The starting design is a 119-residue nanobody that lies against a DUF433 domain-containing protein from Cyanophyceae, using both its framework and its CDR loops. Every structure and outcome here is a computer prediction, and none has been tested in the lab.

The target: MQLVSREHIAIASDVRSGKPCIVGTRMAVEDVAVMNLKLGYSLVEISGKYDLSLASVYAAMAYYFDRRDEIDHRIAEEDELVEVLKQNHPSRLQEKLRQLRNE

The starting nanobody: EVQLVESGGGLVQAGGSLRLFCAASGFTASKAIMAWLRQAPGKRREWVALIDEDDITNYAKSVKDRFTISRDNAKNTVSLQMNSLKPEDTAIYFCAKIDPYDIGIDLSWGQGTQVTVSS

A model of the two together, with the target as the first chain:
Amino acid sequence: MQLVSREHIAIASDVRSGKPCIVGTRMAVEDVAVMNLKLGYSLVEISGKYDLSLASVYAAMAYYFDRRDEIDHRIAEEDELVEVLKQNHPSRLQEKLRQLRNE
Amino acid sequence: EVQLVESGGGLVQAGGSLRLFCAASGFTASKAIMAWLRQAPGKRREWVALIDEDDITNYAKSVKDRFTISRDNAKNTVSLQMNSLKPEDTAIYFCAKIDPYDIGIDLSWGQGTQVTVSS
């Protein structure tokens, strides 16, 4: 048996605090997963919006599904903190998130 | 380079108090969202306290009214006053900087400081 694949996902301690990212970018695997599974963006839309190869976007999803429990736990922990921060300044945090998402 | 160094941990009797300190470098802590998280043996990391860039504070239910987060802008430090400590508070405590991104946040944290509460 010969294993064949291209490496699309990397971890570097100085990129996104060590989150798995598409190689050469700051796009974390979990960002791709949230956009696709929670926000309803297609993988083609994500590829086009962030100028990522379609292969890299599919590799991010494959990586996510291989480690779904770990990544979902981190997303949930981060979402809890986001919800707490929204309670403090709902208009300012929401505006910043809208600018980052829709620009 | 962002660096966070926690200190002040140790062994304390139940009902006692400790104060933890976090020295921040590479950024201005008073302009950042800062938090304390903890990880007990065999458990997942959980947040305990947060202070935002406008000094609004939040606490996990398990520590509310016992813990107080504060910062000293002159020293670029964040601290956690822990009162009425329980054995359940035994954990490694991490100071964290929270950075917003498109979909959520990132956390940067230090090596942590051990707090052990004996009965």

Residues are numbered sequentially along each chain, without an antibody scheme. The binder's framework and CDR2 follow a mostly helical stretch of the target from His73 to Arg92. CDR3 touches that stretch too, and reaches the target's loop residues Arg16, Lys19 and Arg26. Each round makes replacements in the parent, the best design so far.

## Round 1: Two aspartates and an isoleucine

The binder's Asp54 contacts target His89 and Arg92, its Asp102 hydrogen-bonds to target Tyr50, and its Ile105 rests against target Glu78, Leu81 and Val82. Is the D54L, D102M, I105H variant predicted to be a stronger binder?

No, it is predicted to be far weaker, and the parent stays. No reliable pose emerges, though polar histidine may be a poor match for a largely greasy patch.

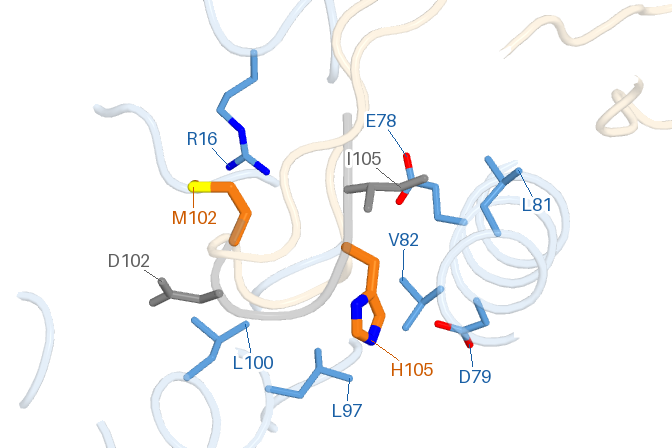
I105H and D102M, with old side chains gray, new ones orange, and target residues including Leu81, Val82 and Leu100 blue. Throughout, dashed lines are the polar contacts of just the one model drawn; the description keeps to bonds found in a majority of the models.

## Round 2: The end of CDR3

Binder Gly104 grazes target Val82, next to binder Ile105, while binder Ser108 hydrogen-bonds to target Ser17. Are G104Y, I105N and S108V a good idea or a bad idea for binding?

A bad idea: predicted binding drops. The pose is too uncertain to read, but losing isoleucine's hydrophobic surface or glycine's flexibility could be responsible.

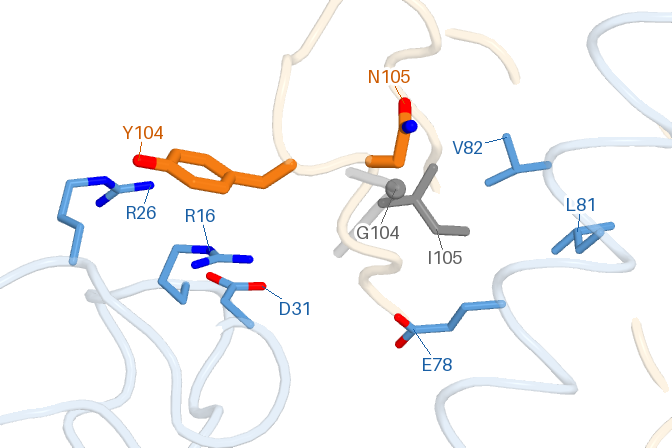
I105N and G104Y with target Glu78, Leu81 and Val82.

## Round 3: Three conservative replacements

Binder Glu53 has no lasting contact, Ile56 leans on target Asn88 and His89, and binder Ile103 meets target Asp31, Val34 and Met35. After E53D, I56V and I103L, does the binder attach better?

Yes, it is predicted to attach better, and it becomes the parent. Asp53 forms a salt bridge with target Arg92, Val56 keeps target Asn88, and Leu103 keeps target Asp31 and Met35. The new charge pair is a plausible reason, though the replacements cannot be separated.

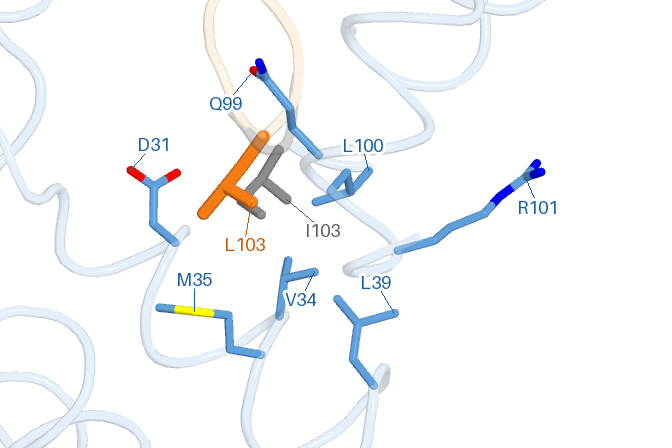
I103L with target Asp31, Val34 and Met35.

## Round 4: Proline and tyrosine in CDR3

The binder's Pro100 touches target Lys96, and its Tyr101 lies against target Arg16. Is the P100L, Y101D variant a stronger binder?

Yes, it is modelled as stronger, and both replacements carry forward. Leu100 reaches target Leu93 as well as Lys96, while Asp101 makes a salt bridge with target Arg26. Added hydrophobic contact and an acid facing a basic loop may both help.

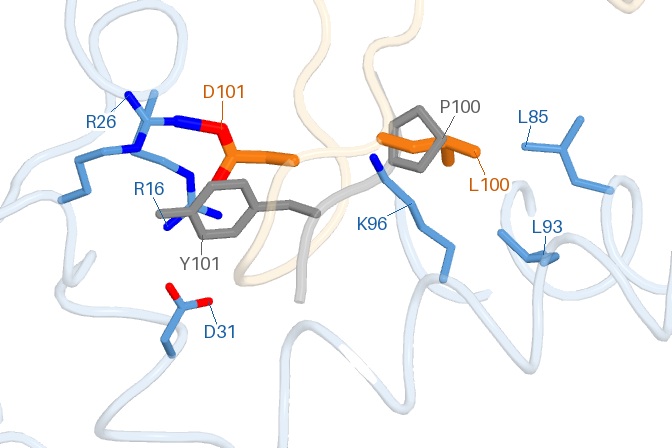
Y101D and P100L with target Arg16, Arg26, Leu93 and Lys96.

## Round 5: Aspartates in CDR3

Binder Asp101 pairs with target Arg26, and binder Asp106 with target Arg16 and Lys19. D101I with D106Y: good or bad for binding?

Bad, as computed binding falls sharply. The variant has no dependable pose, but removing both acids probably leaves this positive region without partners.

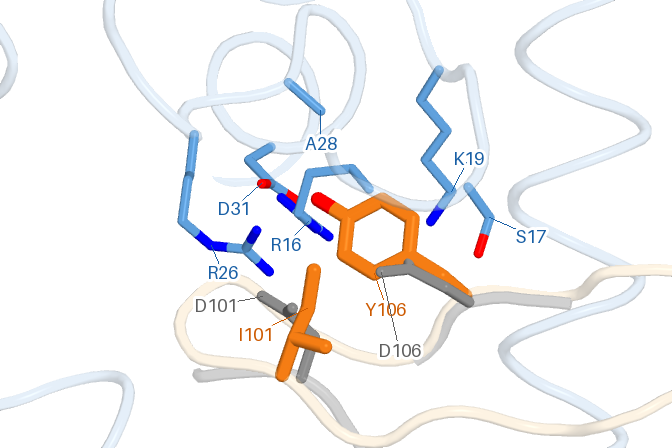
D106Y and D101I laid onto the parent's pose, with target Arg16, Lys19 and Arg26.

## Round 6: Aspartates in CDR2

The binder's Asp52 hydrogen-bonds to target Asn88 and His89, and its Asp54 also bonds to that histidine. Do D52Q and D54S help it attach?

No, it is expected to attach less well. Gln52 settles against target Leu85 and Ser54 makes no consistent contact, so the lost hydrogen bonds are the likely cost.

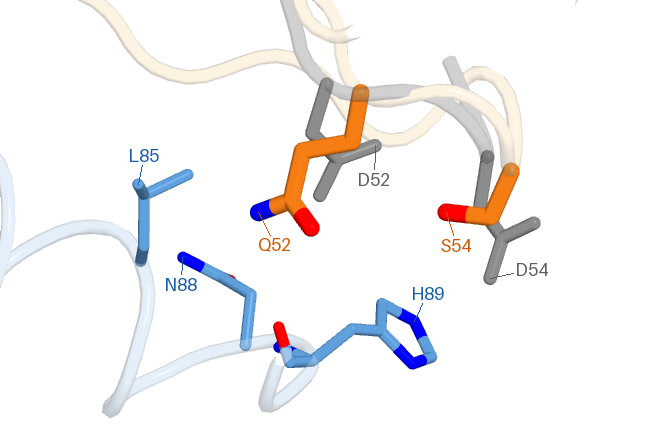
D52Q and D54S with target Leu85, Asn88 and His89.

## Round 7: Polar side chains in CDR3

Binder Leu100 sits against target Leu93 and Lys96, and binder Ile105 against target Glu78 and Val82. Is the L100K, I105N variant stronger?

No, it is a much weaker binder in the prediction. Lys100 finds no stable partner, perhaps repelled by target Lys96. Asn105 keeps the backbone hydrogen bond to target Lys19 and the contact with target Val82, but loses Glu78. Both positions may prefer nonpolar side chains.

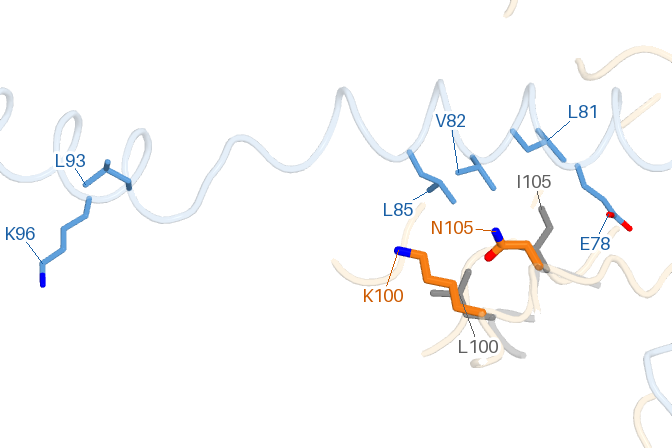
I105N and L100K with target Glu78, Val82, Leu93 and Lys96.

## Round 8: A larger ring and fewer acids

The binder's Leu50 contacts target Leu85, its Asp53 pairs with target Arg92, and its Asp99 brushes target Ser17. Are L50W, D53T and D99N a good idea?

No, predicted affinity drops steeply. Trp50 spreads over target Leu85, Asn88 and His89, and Asn99 hydrogen-bonds to target Ser17, but Thr53 has no salt bridge. The pose shifts, possibly to accommodate the ring, and the binder gives up some CDR1 and framework packing.

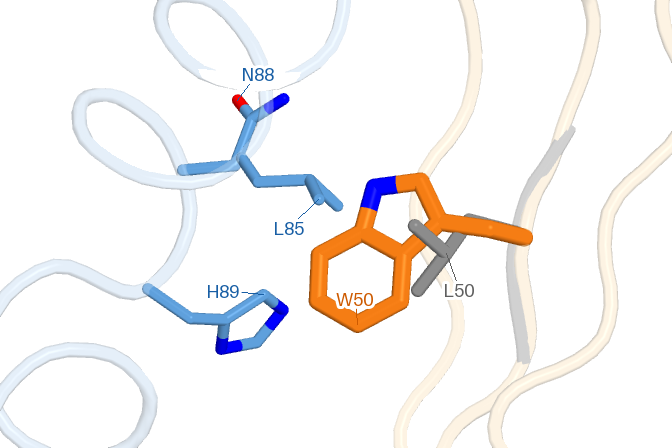
L50W with target Leu85, Asn88 and His89, the parent laid onto the new pose.

## Round 9: One larger, one smaller

Binder Asp52 bonds to target Asn88 and His89, while binder Leu103 now rests on target Arg26 and Met27. After D52Y and L103A, does the binder attach better?

No, modelled attachment is far poorer. Tyr52 lies against target Leu85, Asn88 and His89 without the hydrogen bonds, and Ala103 contacts target Arg16 instead of its former partners. The new contacts apparently do not repay what is lost.

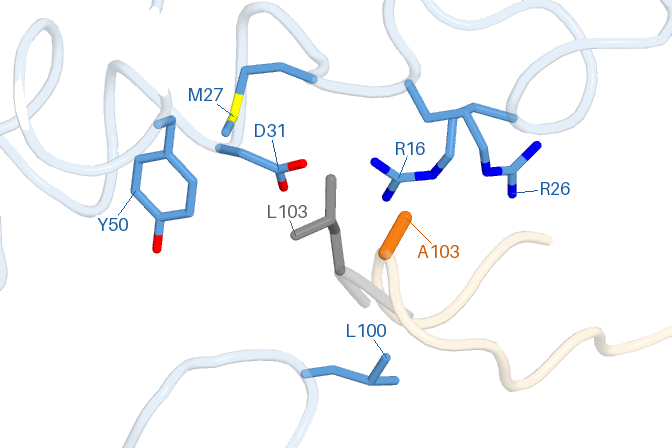
L103A with target Arg16, Arg26 and Met27.

## Round 10: Across the three loops

The binder's Ile33 touches target Leu85, its Val56 target Asn88, and its Leu103 target Arg26 and Met27. Do I33S, V56S and L103Q make a stronger binder?

No, they are predicted to make a far weaker one. All three new side chains only skim the target, and binder Asp54 loses its hydrogen bond to target His89. Reduced packing is the likely explanation.

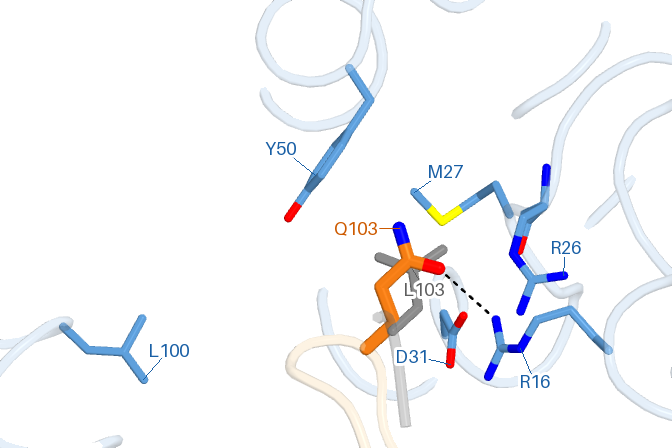
L103Q with target Arg16, Arg26, Met27 and Asp31.

## Round 11: An amide and a proline

In CDR2, Asp53 pairs with target Arg92 and Val56 meets target Asn88. D53N with V56P: good idea or bad?

Bad, because computed binding drops. Asn53 holds no regular contact, Pro56 hardly reaches target Asn88, and binder Asp54 comes away from target His89. The missing charge, a loop constrained by proline, or both could account for it.

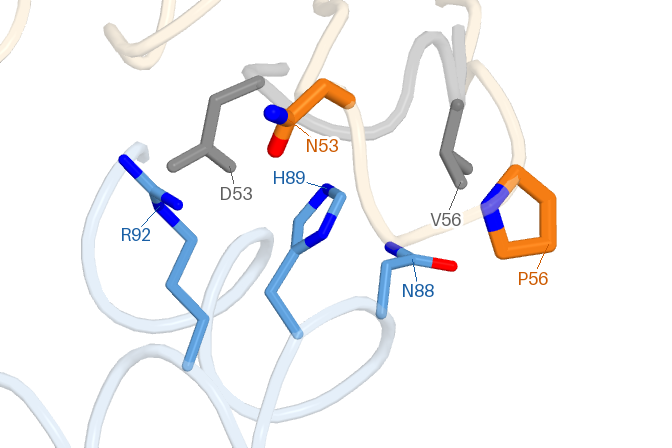
D53N and V56P with target Asn88, His89 and Arg92.

## Round 12: Neighbors in CDR3

Binder Asp101 pairs with target Arg26, while binder Asp102 only grazes target Leu100. Does the binder attach better after D101Y and D102E?

No, it is predicted to attach about as before, so the parent stays. Tyr101 lies against target Arg16 and Arg26 and hydrogen-bonds to the latter. Glu102 bonds to target Tyr50 and touches target Leu100. Together these may offset the lost salt bridge.

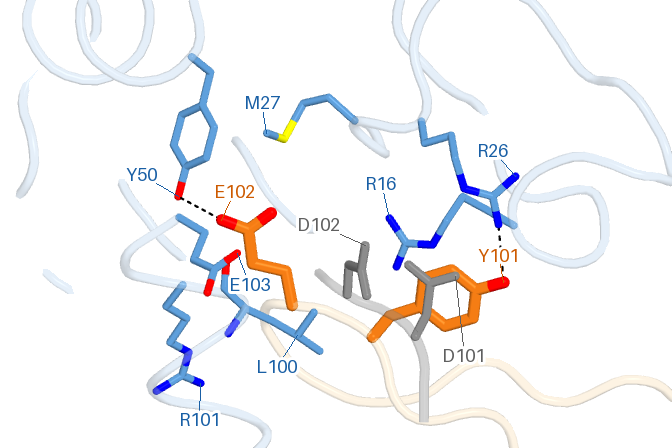
D101Y and D102E with target Arg16, Arg26, Tyr50 and Leu100.

## Round 13: Positions 52, 102 and 107

The binder's Asp52 bonds to target Asn88 and His89, its Asp102 brushes target Leu100, and its Leu107 sits on target Leu81. Is the D52H, D102L, L107W variant stronger?

No, it is computed to be much weaker. With no trustworthy pose, the contacts cannot tell us why.

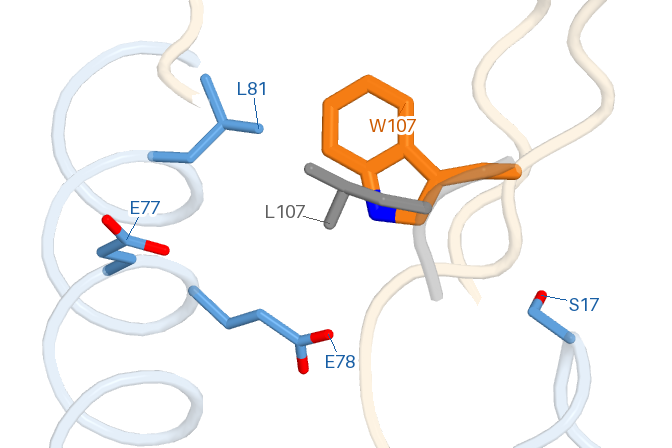
L107W with target Ser17, Glu77, Glu78 and Leu81.

## Round 14: One shorter, one longer

Binder Asn58 touches target Val84 and hydrogen-bonds to target Asn88, while binder Asp101 pairs with target Arg26. Are N58S and D101E good or bad for binding?

Good: predicted affinity rises, and this is the new parent. Ser58 keeps the hydrogen bond. Glu101 forms salt bridges with both target Arg16 and Arg26, plus a backbone hydrogen bond with target Lys96. Its longer reach may help, but so may the smaller serine.

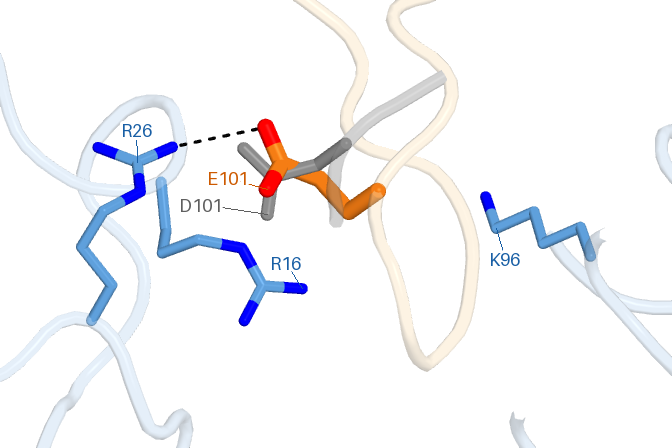
D101E with target Arg16, Arg26 and Lys96.

## Round 15: Positions 34 and 101

Met34 in CDR1 makes no sustained target contact, while binder Glu101 spans target Arg16 and Arg26. After M34I and E101D, is attachment better?

No, it is modelled as about the same, and the parent is kept. Ile34 also stays off the target. Asp101 still touches target Arg16 but forms a salt bridge only with Arg26. This suggests that glutamate's extra bridge may not explain the previous gain by itself.

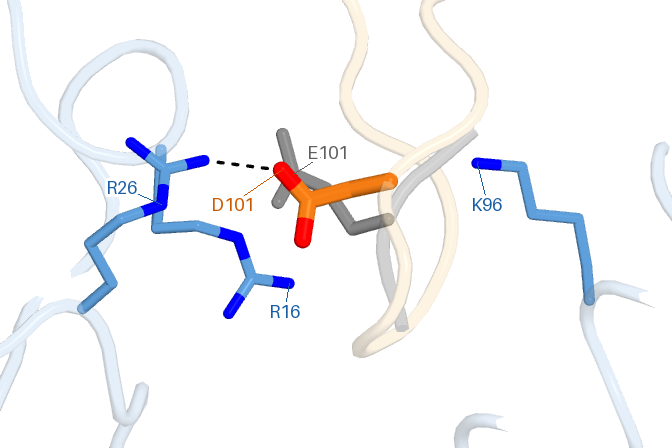
E101D with target Arg16, Arg26 and Lys96.

## Round 16: A ring and an acid

Binder Val56 leans on target Asn88, and binder Leu100 on target Lys96. Is the V56Y, L100E variant a stronger binder?

No, it is expected to be far weaker. Tyr56 moves to target Pro90 and Arg92, and Glu100 pairs with target Arg101. The pose shifts, parting binder Ile33 from target Leu85 and binder Leu37 from target Glu77. That rearrangement seems to cost more than the new contacts return.

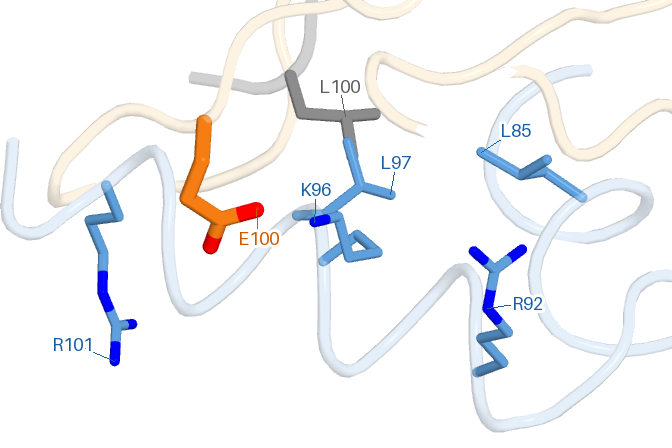
L100E with target Arg92, Lys96 and Arg101.

## Round 17: Two rings and a charge reversal

The binder's Leu50 contacts target Leu85, its Asp99 skims target Ser17, and its Asp106 pairs with target Arg16 and Lys19. L50W, D99Y and D106R: good idea or bad?

Bad, with a large drop in predicted binding. In a different pose, Trp50 meets target His89 and Tyr99 hydrogen-bonds to target Arg16. Arg106 touches target Glu78 but also lies near target Arg16, so charge repulsion probably contributes.

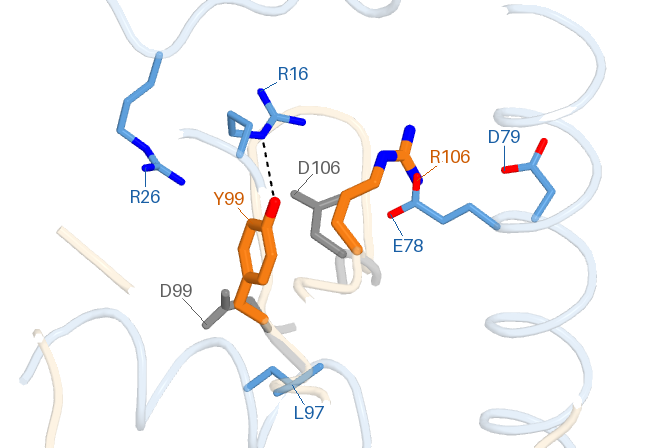
D106R and D99Y with target Arg16, Arg26 and Glu78, the parent laid onto the new pose.

## Round 18: Resizing hydrophobic side chains

Binder Ile33 rests on target Leu85, and binder Leu103 on target Met27, Asp31 and Leu100. Do I33V and L103W improve attachment?

No, the binder is predicted to attach much less well. Val33 moves to target Leu93, while Trp103 contacts target Met27, Asp31, Met35 and Tyr50. The pose shifts and contacts with target Glu77, Glu80 and Asn88 are lost, suggesting that a rich local fit comes at the expense of the helix.

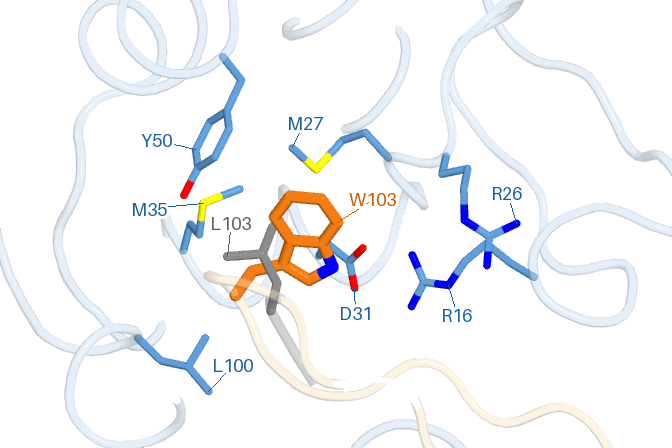
L103W with target Met27, Asp31, Met35 and Tyr50.

## What the target wants

The best design comes from round 14 and carries E53D, I56V, N58S, P100L, Y101E and I103L relative to the start. It is predicted to bind far better than the starting design, with moderate confidence in the interface.

Its sequence: EVQLVESGGGLVQAGGSLRLFCAASGFTASKAIMAWLRQAPGKRREWVALIDDDDVTSYAKSVKDRFTISRDNAKNTVSLQMNSLKPEDTAIYFCAKIDLEDLGIDLSWGQGTQVTVSS

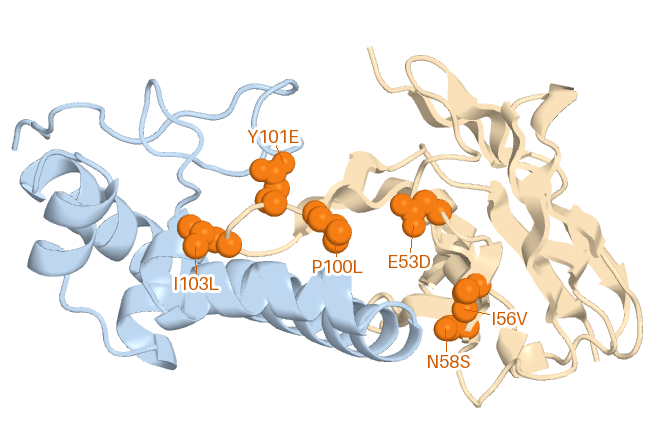
The final complex, with the target pale blue, the binder pale orange, and side chains that differ from the start as orange spheres.

The predictions favor acids facing the target's basic residues: binder Asp106 against target Arg16 and Lys19, binder Asp53 against target Arg92, and glutamate or aspartate at binder position 101 against target Arg26. Tyrosine at 101 does about as well when accompanied by Glu102. The binder's Asp52, Asp54 and Ser58 supply compact polar partners for target Asn88 and His89.

They also favor medium-sized aliphatic side chains on the binder: Ile33 and Leu50 on target Leu85, Ile105 and Leu107 around target Leu81, Val56 on target Asn88, Leu100 on target Lys96, and Leu103 beside target Met27. Framework Arg44, Arg45 and Trp47 hold the target helix too, though no round tests them.

Because replacements come in groups, these preferences are inferences. The predictions argue against making the packing positions polar, stripping the acids from CDR2, removing or reversing the charge at binder position 106, and placing large rings at binder positions 50, 56 or 103, where they accompany a displaced pose.